The binder covers a mostly helical surface of profilin from Pneumocystis jirovecii, where the N-terminal and C-terminal helices lie side by side. Tyrosines, threonines and aliphatic side chains share this face with several charged residues.

Target sequence: MSWGDYINKSLLETGKITNAAIASREGTSVWASNDGFSLGLDELKILASGFDDPTQILGSGFYLSGKKYVAIRVEGRSIYGKQGSESVYCVQTGKTIIIACFHKTTQTGEAVKIVETLSDYLISVGF

The binder is a nanobody (VHH) of 122 residues, with this starting sequence: QVQLQESGGGLVQAGGSLRLSCAAAGRTDSLIAMGWFRQAPGKEREFVGTMLLLFDVAYYADSVKGRFIISRDNAKNTVYLQMNSLKPEDTAVYYCAAMQGRRGLAGDYDYWGQGTQVTVSS

Predicted structure:
């Protein structure tokens, strides 16, 4: 199964996620993303560090594909952010970060469940 | 709690097919995945495939891709493993497993069946 298949089948094809990516947990490489969602490595490093110490992102926010998000909630394995009418939910696994954007028309709890389900699966298979 | 019961194991010739079933009973509304593992004698238990129940998306180990298909009865807490083009190396006890999923404790299969023997003769 390619990394692109996870993006497509478990995230985008649900109809609830507008942009998605999977990156290395260290924030050093993008393993897959949909077209038009281009993550910079500087952006990824800041996001990845937020799982270890959220002080910077809670104070200054974080960027994904050039857009700035306010960090609303940081809990161990997850970072939830907002930018206007869009939200992003990011979850770390052992080896990855899953990043999923959704519009205000998607209920946050539904988006969280979608991302957490894929996260649990990836952890179960060693990532 | 959740109880899992496998059925459908047996003896089949190489190249043949077999379909396993796994029925889940009990408090099943919290399950996020139901899947299959197998263990051959003297080997560690290995992942075969799983279905993520939210949207019925299945993922497989490389060794079985294209030959094994997981499906689900929409009205029931039952998943199936259709095993096609069987090889002697597919011989194992096959276990159904279910994942409850929890923040902070993700990644473990919480419930396991008793196993069903699949033997593929050459």
């Amino acid at each position: 199964m390619s990394w692109g298949d996870y993006i497509n089948k478990s995230l985008l094809e649900t109809g609830k996620i507008t942009n998605a990516a999977i990156a290395s947990r260290e924030g050093t490489s993008v393993w897959a993303s949909n077209d038009g969602f281009s993550l910079g490595l500087d952006e990824l490093k800041i996001l990845a560090s937020g799982f270890d110490d959220p002080t910077q992102i809670l104070g200054s926010g974080f960027y994904l594909s050039g857009k700035k998000y306010v960090a609303i909630r940081v809990e161990g394995r997850s970072i939830y952010g907002k930018q206007g009418s869009e939200s992003v939910y990011c979850v770390q696994t052992g080896k990855t970060i899953i990043i999923a954007c959704f519009h205000k028309t998607t209920q946050t709890g539904e988006a969280v469940k979608i991302v957490e389900t894929l996260s649990d699966y990836l952890i179960s298979v060693g990532f | 709690q959740v109880q899992l019961q496998e059925s459908g194991g047996g003896l089949v010739q190489a190249g043949g097919s077999l379909r396993l079933s796994c029925a889940a009973a009990g408090r099943t509304d919290s399950l996020i995945a139901m899947g299959w593992f197998r263990q051959a004698p003297g080997k560690e238990r290995e992942f075969v495939g799983t279905m993520l129940l939210l949207f019925d998306v299945a993922y497989y180990a490389d060794s079985v891709k294209g030959r094994f298909i997981i499906s689900r009865d929409n009205a029931k807490n039952t998943v199936y493993l259709q095993m096609n083009s069987l090889k002697p190396e597919d011989t194992a006890v096959y276990y159904c497993a279910a994942m409850q999923g929890r923040r902070g404790l993700a990644g473990d299969y919480d419930y396991w069946g008793q196993g069903t023997q699949v033997t593929v003769s050459s």

Residues are numbered sequentially along each chain, without an antibody numbering scheme. All structures and outcomes here are computed rather than measured, and real binding may differ. Each mutant is made from and compared with the reference, the best design up to that point, which is initially the starting sequence.

## Mutant 1: L52N

L52N puts a polar amide in the binder's CDR2, where leucine rests against target T117 and Y121. The sequence containing it is predicted to bind far more loosely than the reference and is dropped. Its position on the target is uncertain, so no new contacts can be assigned. Asparagine is close to leucine in size, which suggests that the loss comes from placing polar atoms against a methyl group and an aromatic ring.

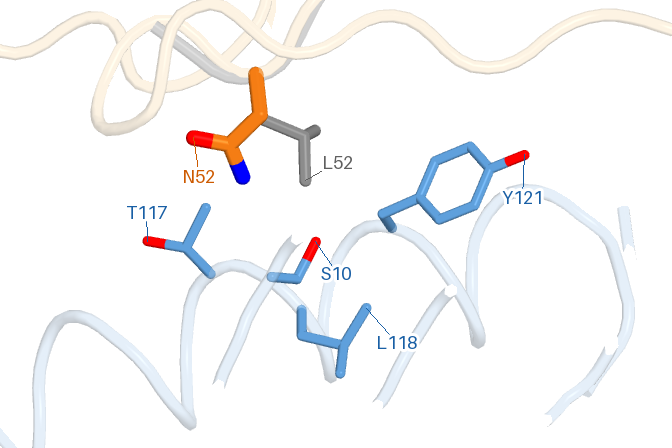
L52N overlaid on the reference pose, with the old side chain gray, the new one orange, and target S10, T117, L118 and Y121 blue. Here and below, any dashes link polar atoms that lie close in one sampled model; a bond that most other predictions lack is treated as absent in the text.

## Mutant 2: A106V

A106V enlarges a CDR3 alanine that only grazes target R77, D120 and I123. Against the reference, the computed result is about equivalent, and alanine stays. The valine brushes I123 alone, while binder R102 gains a contact with target R77. This position seems peripheral enough to accept a little more bulk without profiting from it.

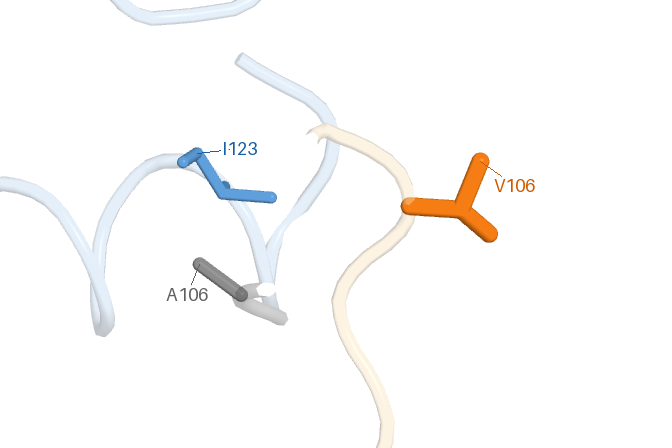
A106V near target I123, with the earlier binder overlaid on the new pose.

## Mutant 3: L54K

L54K introduces a positive charge in CDR2, where leucine lies against target K113 and I114. Its effect is to reduce predicted binding sharply, so the reference stands. The mutant has no reliably modelled placement. Leucine probably suits both I114 and the hydrocarbon stem of K113, whereas lysine would bring like charges together.

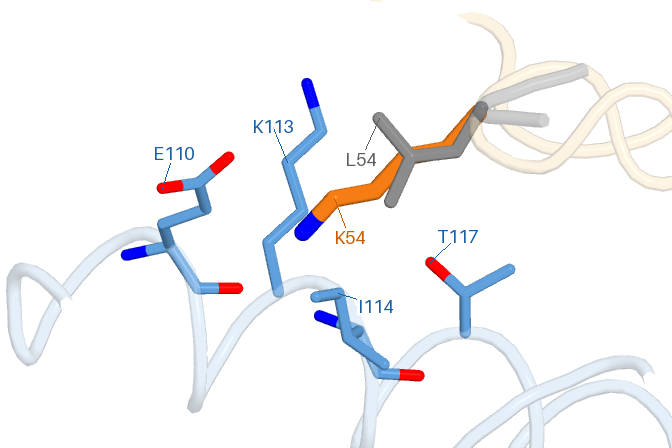
L54K overlaid on the reference pose, with target E110, K113, I114 and T117.

## Mutant 4: G101S

G101S adds a small side chain to a CDR3 glycine in slight contact with target D120. The prediction is a large regression from the reference, and glycine is retained. No dependable complex emerges, and the slight original contact does little to explain why. The loop may need a backbone conformation that glycine adopts easily, or it may have no room for a side chain.

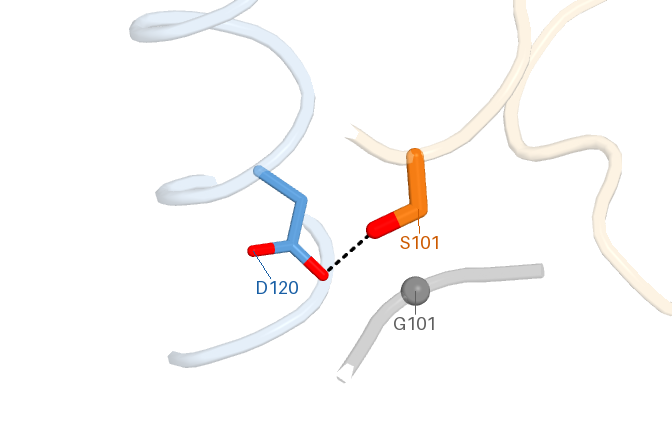
G101S beside target D120.

## Mutant 5: Y59D

Y59D replaces a CDR2 tyrosine that sits against target M1, Y6 and Y121 and forms a hydrogen bond with S10. Expected affinity weakens greatly, and the substitution is discarded. How the mutant would dock is unresolved. The tyrosine spans both terminal helices, and a short, charged aspartate probably can neither cover that surface nor reach the serine.

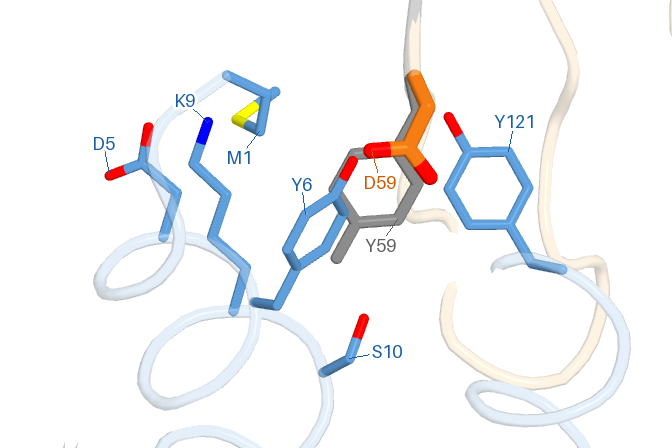
Y59D overlaid on the reference pose, among target M1, Y6, S10 and Y121.

## Mutant 6: I32L

I32L exchanges a CDR1 isoleucine, which contacts target T117 and D120, for its isomer. This sequence is modelled as binding much less tightly, so isoleucine stays. There is no trustworthy arrangement from which to read the leucine's contacts. Because size and hydrophobicity hardly change, shape is the likely issue: branching next to the backbone may fit the target helix or support the binder's own loop.

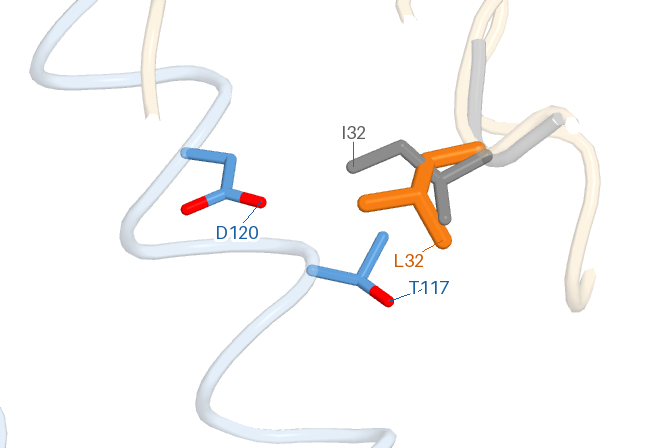
I32L next to target T117 and D120.

## Mutant 7: F55E

F55E puts a carboxylate in place of the CDR2 ring that leans on target T14 and I114. Compared with the reference, it comes out far worse in the prediction and is set aside. The binder's orientation becomes uncertain. Covering this largely nonpolar patch with glutamate would probably strip water from its charge, a cost that nearby target K113 apparently does not repay.

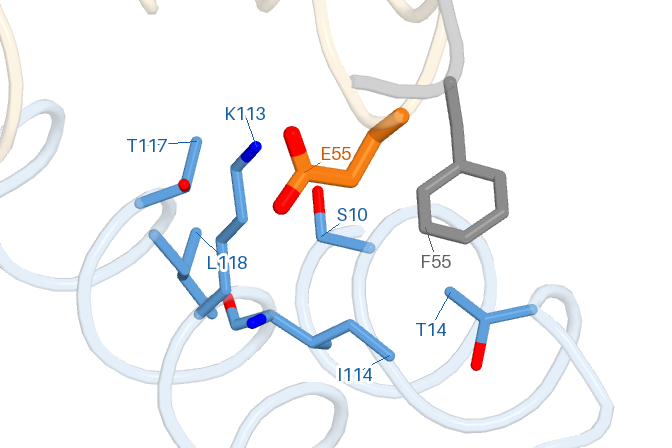
F55E overlaid on the reference pose, with target residues including T14, K113 and I114.

## Mutant 8: Y59F

Y59F removes the hydroxyl from the binder tyrosine that bonds to target S10, keeping the ring that meets M1, Y6 and Y121. This cuts predicted binding severely, and tyrosine is kept. As with Y59D, no well-defined complex results. An aromatic ring alone appears insufficient, which points to the hydrogen bond with S10 as an important part of this position's contribution.

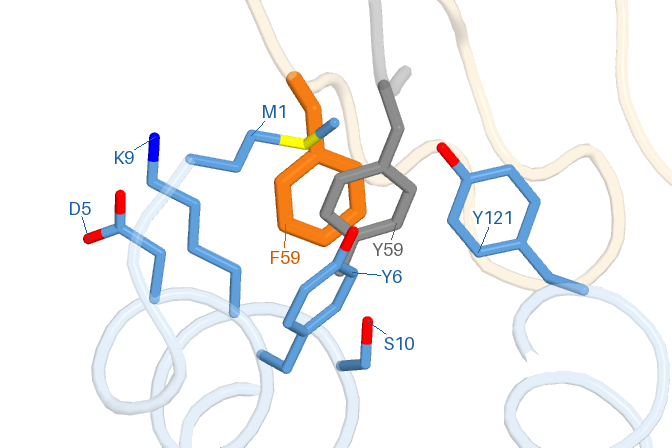
Y59F among target M1, D5, Y6, K9, S10 and Y121.

## Mutant 9: F55S

F55S places a small, neutral residue where the binder's phenylalanine covers target T14 and I114. The computed outcome is a major step back, leaving the reference unchanged. Serine's contacts cannot be established with confidence. Since both a charged and an uncharged polar replacement fare badly, loss of the broad hydrophobic ring is the simplest shared explanation.

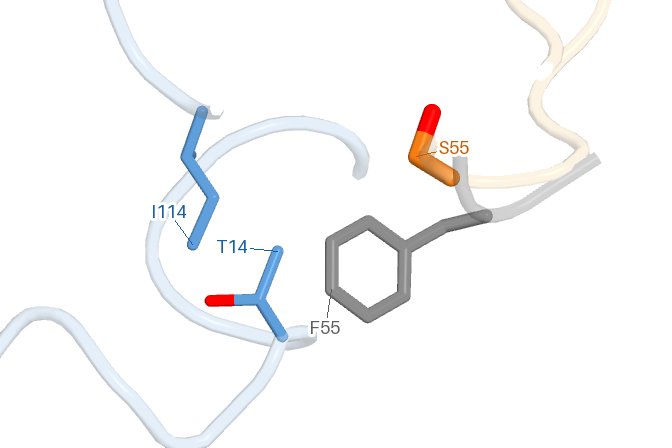
F55S overlaid on the reference pose, beside target T14 and I114.

## Mutant 10: L54Q

L54Q gives CDR2 an uncharged amide where leucine meets target K113 and I114. Predicted affinity falls steeply, and the substitution is not kept. The mutant finds no convincing position on the target. Charge repulsion cannot account for this result, so L54Q and L54K probably both suffer from the loss of a branched, nonpolar tip.

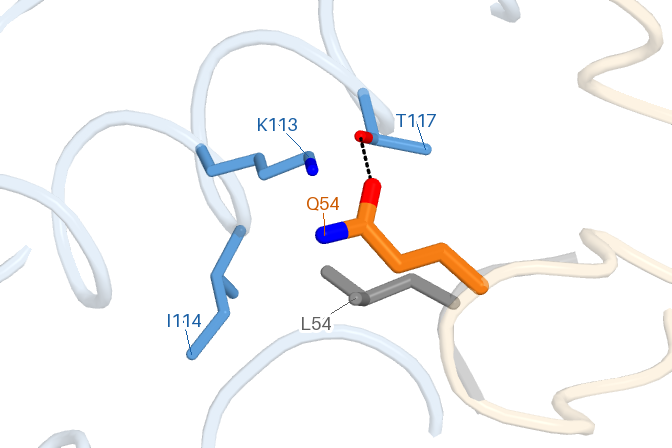
L54Q with target K113, I114 and T117.

## Mutant 11: M99D

M99D replaces the methionine near the start of CDR3 that lies along target D120. The resulting sequence is expected to bind far more weakly, so methionine remains. No reliable binding geometry is obtained. Aspartate would shorten the side chain and set a negative charge near that of D120, and either change could be responsible.

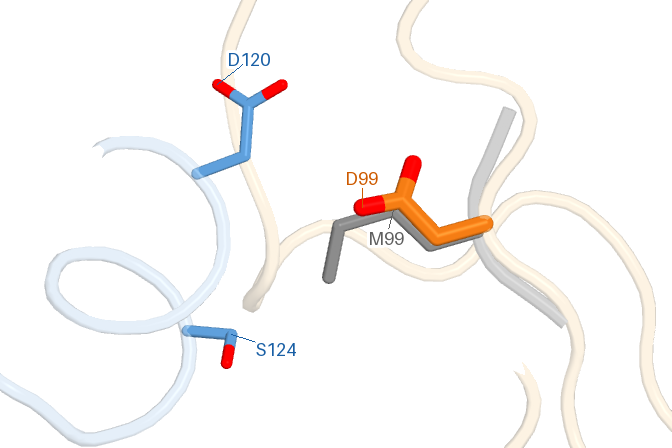
M99D overlaid on the reference pose, near target D120 and S124.

## Mutant 12: G107L

G107L adds a bulky hydrophobic group to a CDR3 glycine that skims target D120, I123 and S124. The modelled comparison with the reference is much worse, and the mutant is dropped. Its placement is too uncertain to show new contacts. The loop passes close to the target helix here, so leucine may force the two apart or disturb a turn that depends on glycine.

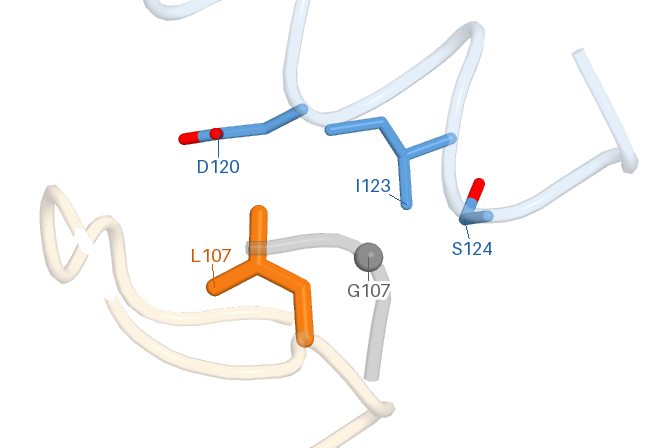
G107L facing target D120, I123 and S124.

## Mutant 13: L54G

L54G removes the CDR2 side chain that touches target K113 and I114. The removal lowers computed binding by a wide margin, and leucine is retained. The complex is again poorly defined. Glycine adds neither charge nor bulk, so together with the lysine and glutamine results it suggests that leucine's own packing matters, although extra loop flexibility may also contribute.

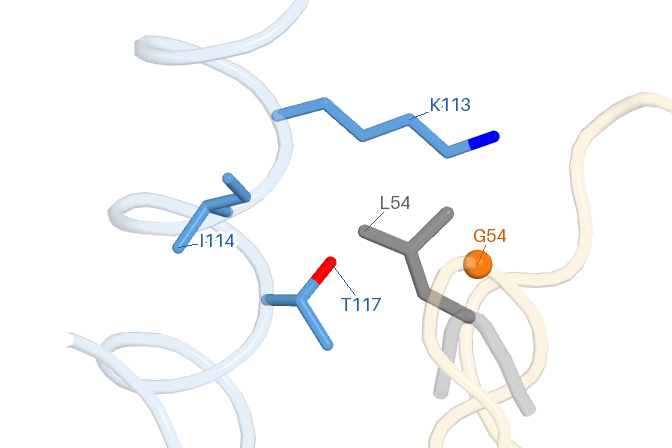
L54G beside target K113, I114 and T117.

## Mutant 14: T50N

T50N swaps one polar residue for another at the base of CDR2, where threonine abuts target Y121. It registers as a large predicted setback and is not carried forward. No credible docking is available for the asparagine. Threonine's methyl group and compact branch plausibly fit against the tyrosine ring in a way that an amide cannot.

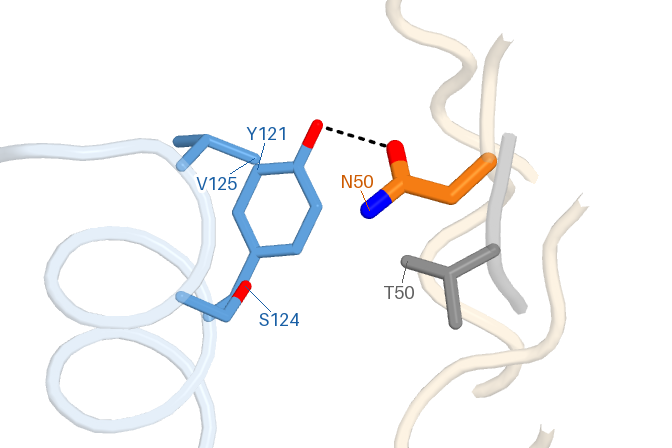
T50N near target Y121, S124 and V125.

## Mutant 15: L105R

L105R puts a positive charge on a CDR3 position whose leucine has no consistent contact with the target. Predicted affinity improves greatly, and this mutant becomes the reference. The arginine has no consistent target partner either, so direct contacts do not explain the gain. It may be attracted at a distance by target E75, E116 and D120, which lie near CDR3, or it may favor a more suitable loop conformation.

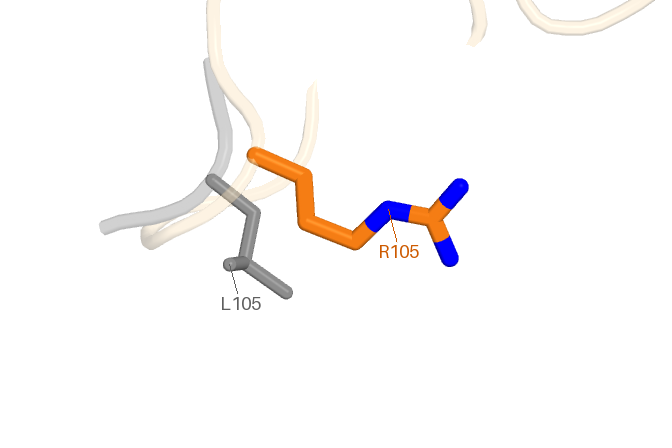
L105R, with no target residue close enough to be drawn.

## Mutant 16: D108K

D108K, added to the reference carrying L105R, reverses the charge of a CDR3 aspartate that makes no persistent target contact. The sequence is predicted to bind more tightly and becomes the new reference, with both substitutions carried forward. The lysine also lacks a stable partner on the target, leaving the cause open. A more positive CDR3 near acidic target residues would fit both this result and that of L105R.

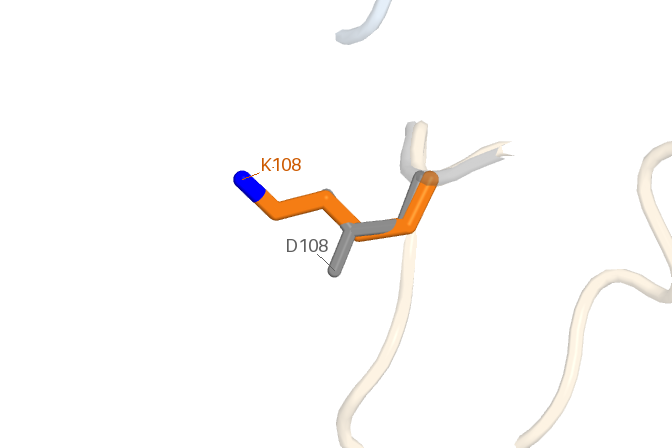
D108K, with no target residue near enough to appear.

## Mutant 17: G107A

G107A, made on the reference with L105R and D108K, adds a methyl group to the CDR3 glycine that lightly touches target D120, I123 and S124. Against that reference the computed result is far worse, and glycine stays.

The alanine presses against D120 and I123. Binder R102 and R103 gain backbone hydrogen bonds to target D120, and R103 also settles against target E116, while binder framework residue F47 loses its contact with target V125. The added contacts thus do not translate into better predicted binding. Taken with G107L, this suggests that even a small side chain here strains the loop or shifts the binder on the helix.

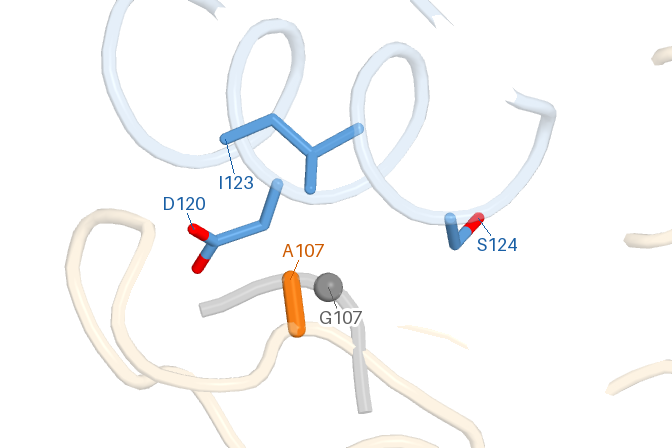
G107A facing target D120, I123 and S124.

## The final design

The best design overall carries L105R and D108K. It is predicted to bind far better than the starting nanobody, and its interface is modelled with confidence.

Final sequence: QVQLQESGGGLVQAGGSLRLSCAAAGRTDSLIAMGWFRQAPGKEREFVGTMLLLFDVAYYADSVKGRFIISRDNAKNTVYLQMNSLKPEDTAVYYCAAMQGRRGRAGKYDYWGQGTQVTVSS

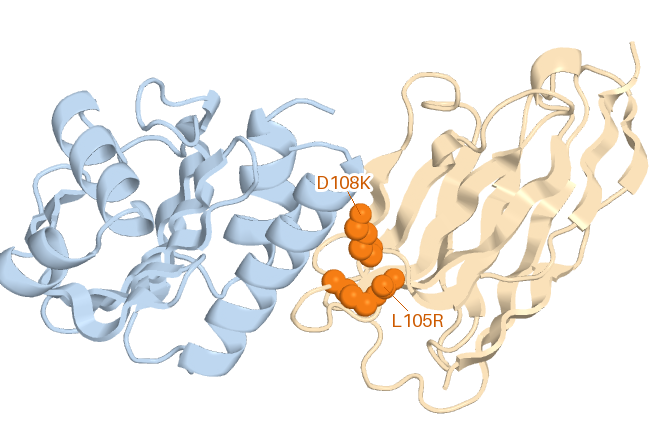
The whole final complex, with the target pale blue, the binder pale orange, and the L105R and D108K side chains as orange spheres.

## What this target wants

The predictions favor a closely fitted, largely hydrophobic CDR2 laid across the target's terminal helices. Binder Y59 needs both its ring, against target M1, Y6 and Y121, and its hydroxyl, which bonds to S10. Nonpolar side chains are preferred at binder L52 (on target T117 and Y121), L54 (on K113 and I114) and F55 (on T14 and I114), although other large hydrophobic residues are untested there.

Around this core, the predictions prefer the binder's beta-branched T50 on target Y121, its I32 on T117 and D120, and its neutral M99 along D120. Binder F47 and V57 complete the final interface against target V125 and K9 respectively, but neither has been varied.

In CDR3, the favored pattern is glycine at 101 and 107 with positive side chains at 105 and 108, which appear to help without steady contact. Position 106 accepts alanine or valine about equally. The predictions argue against polar or charged replacements in the hydrophobic core, aspartate facing target D120, and added bulk at those two glycines. Conservative changes also call for care, since I32L, Y59F and G107A each bring a large loss in predicted binding.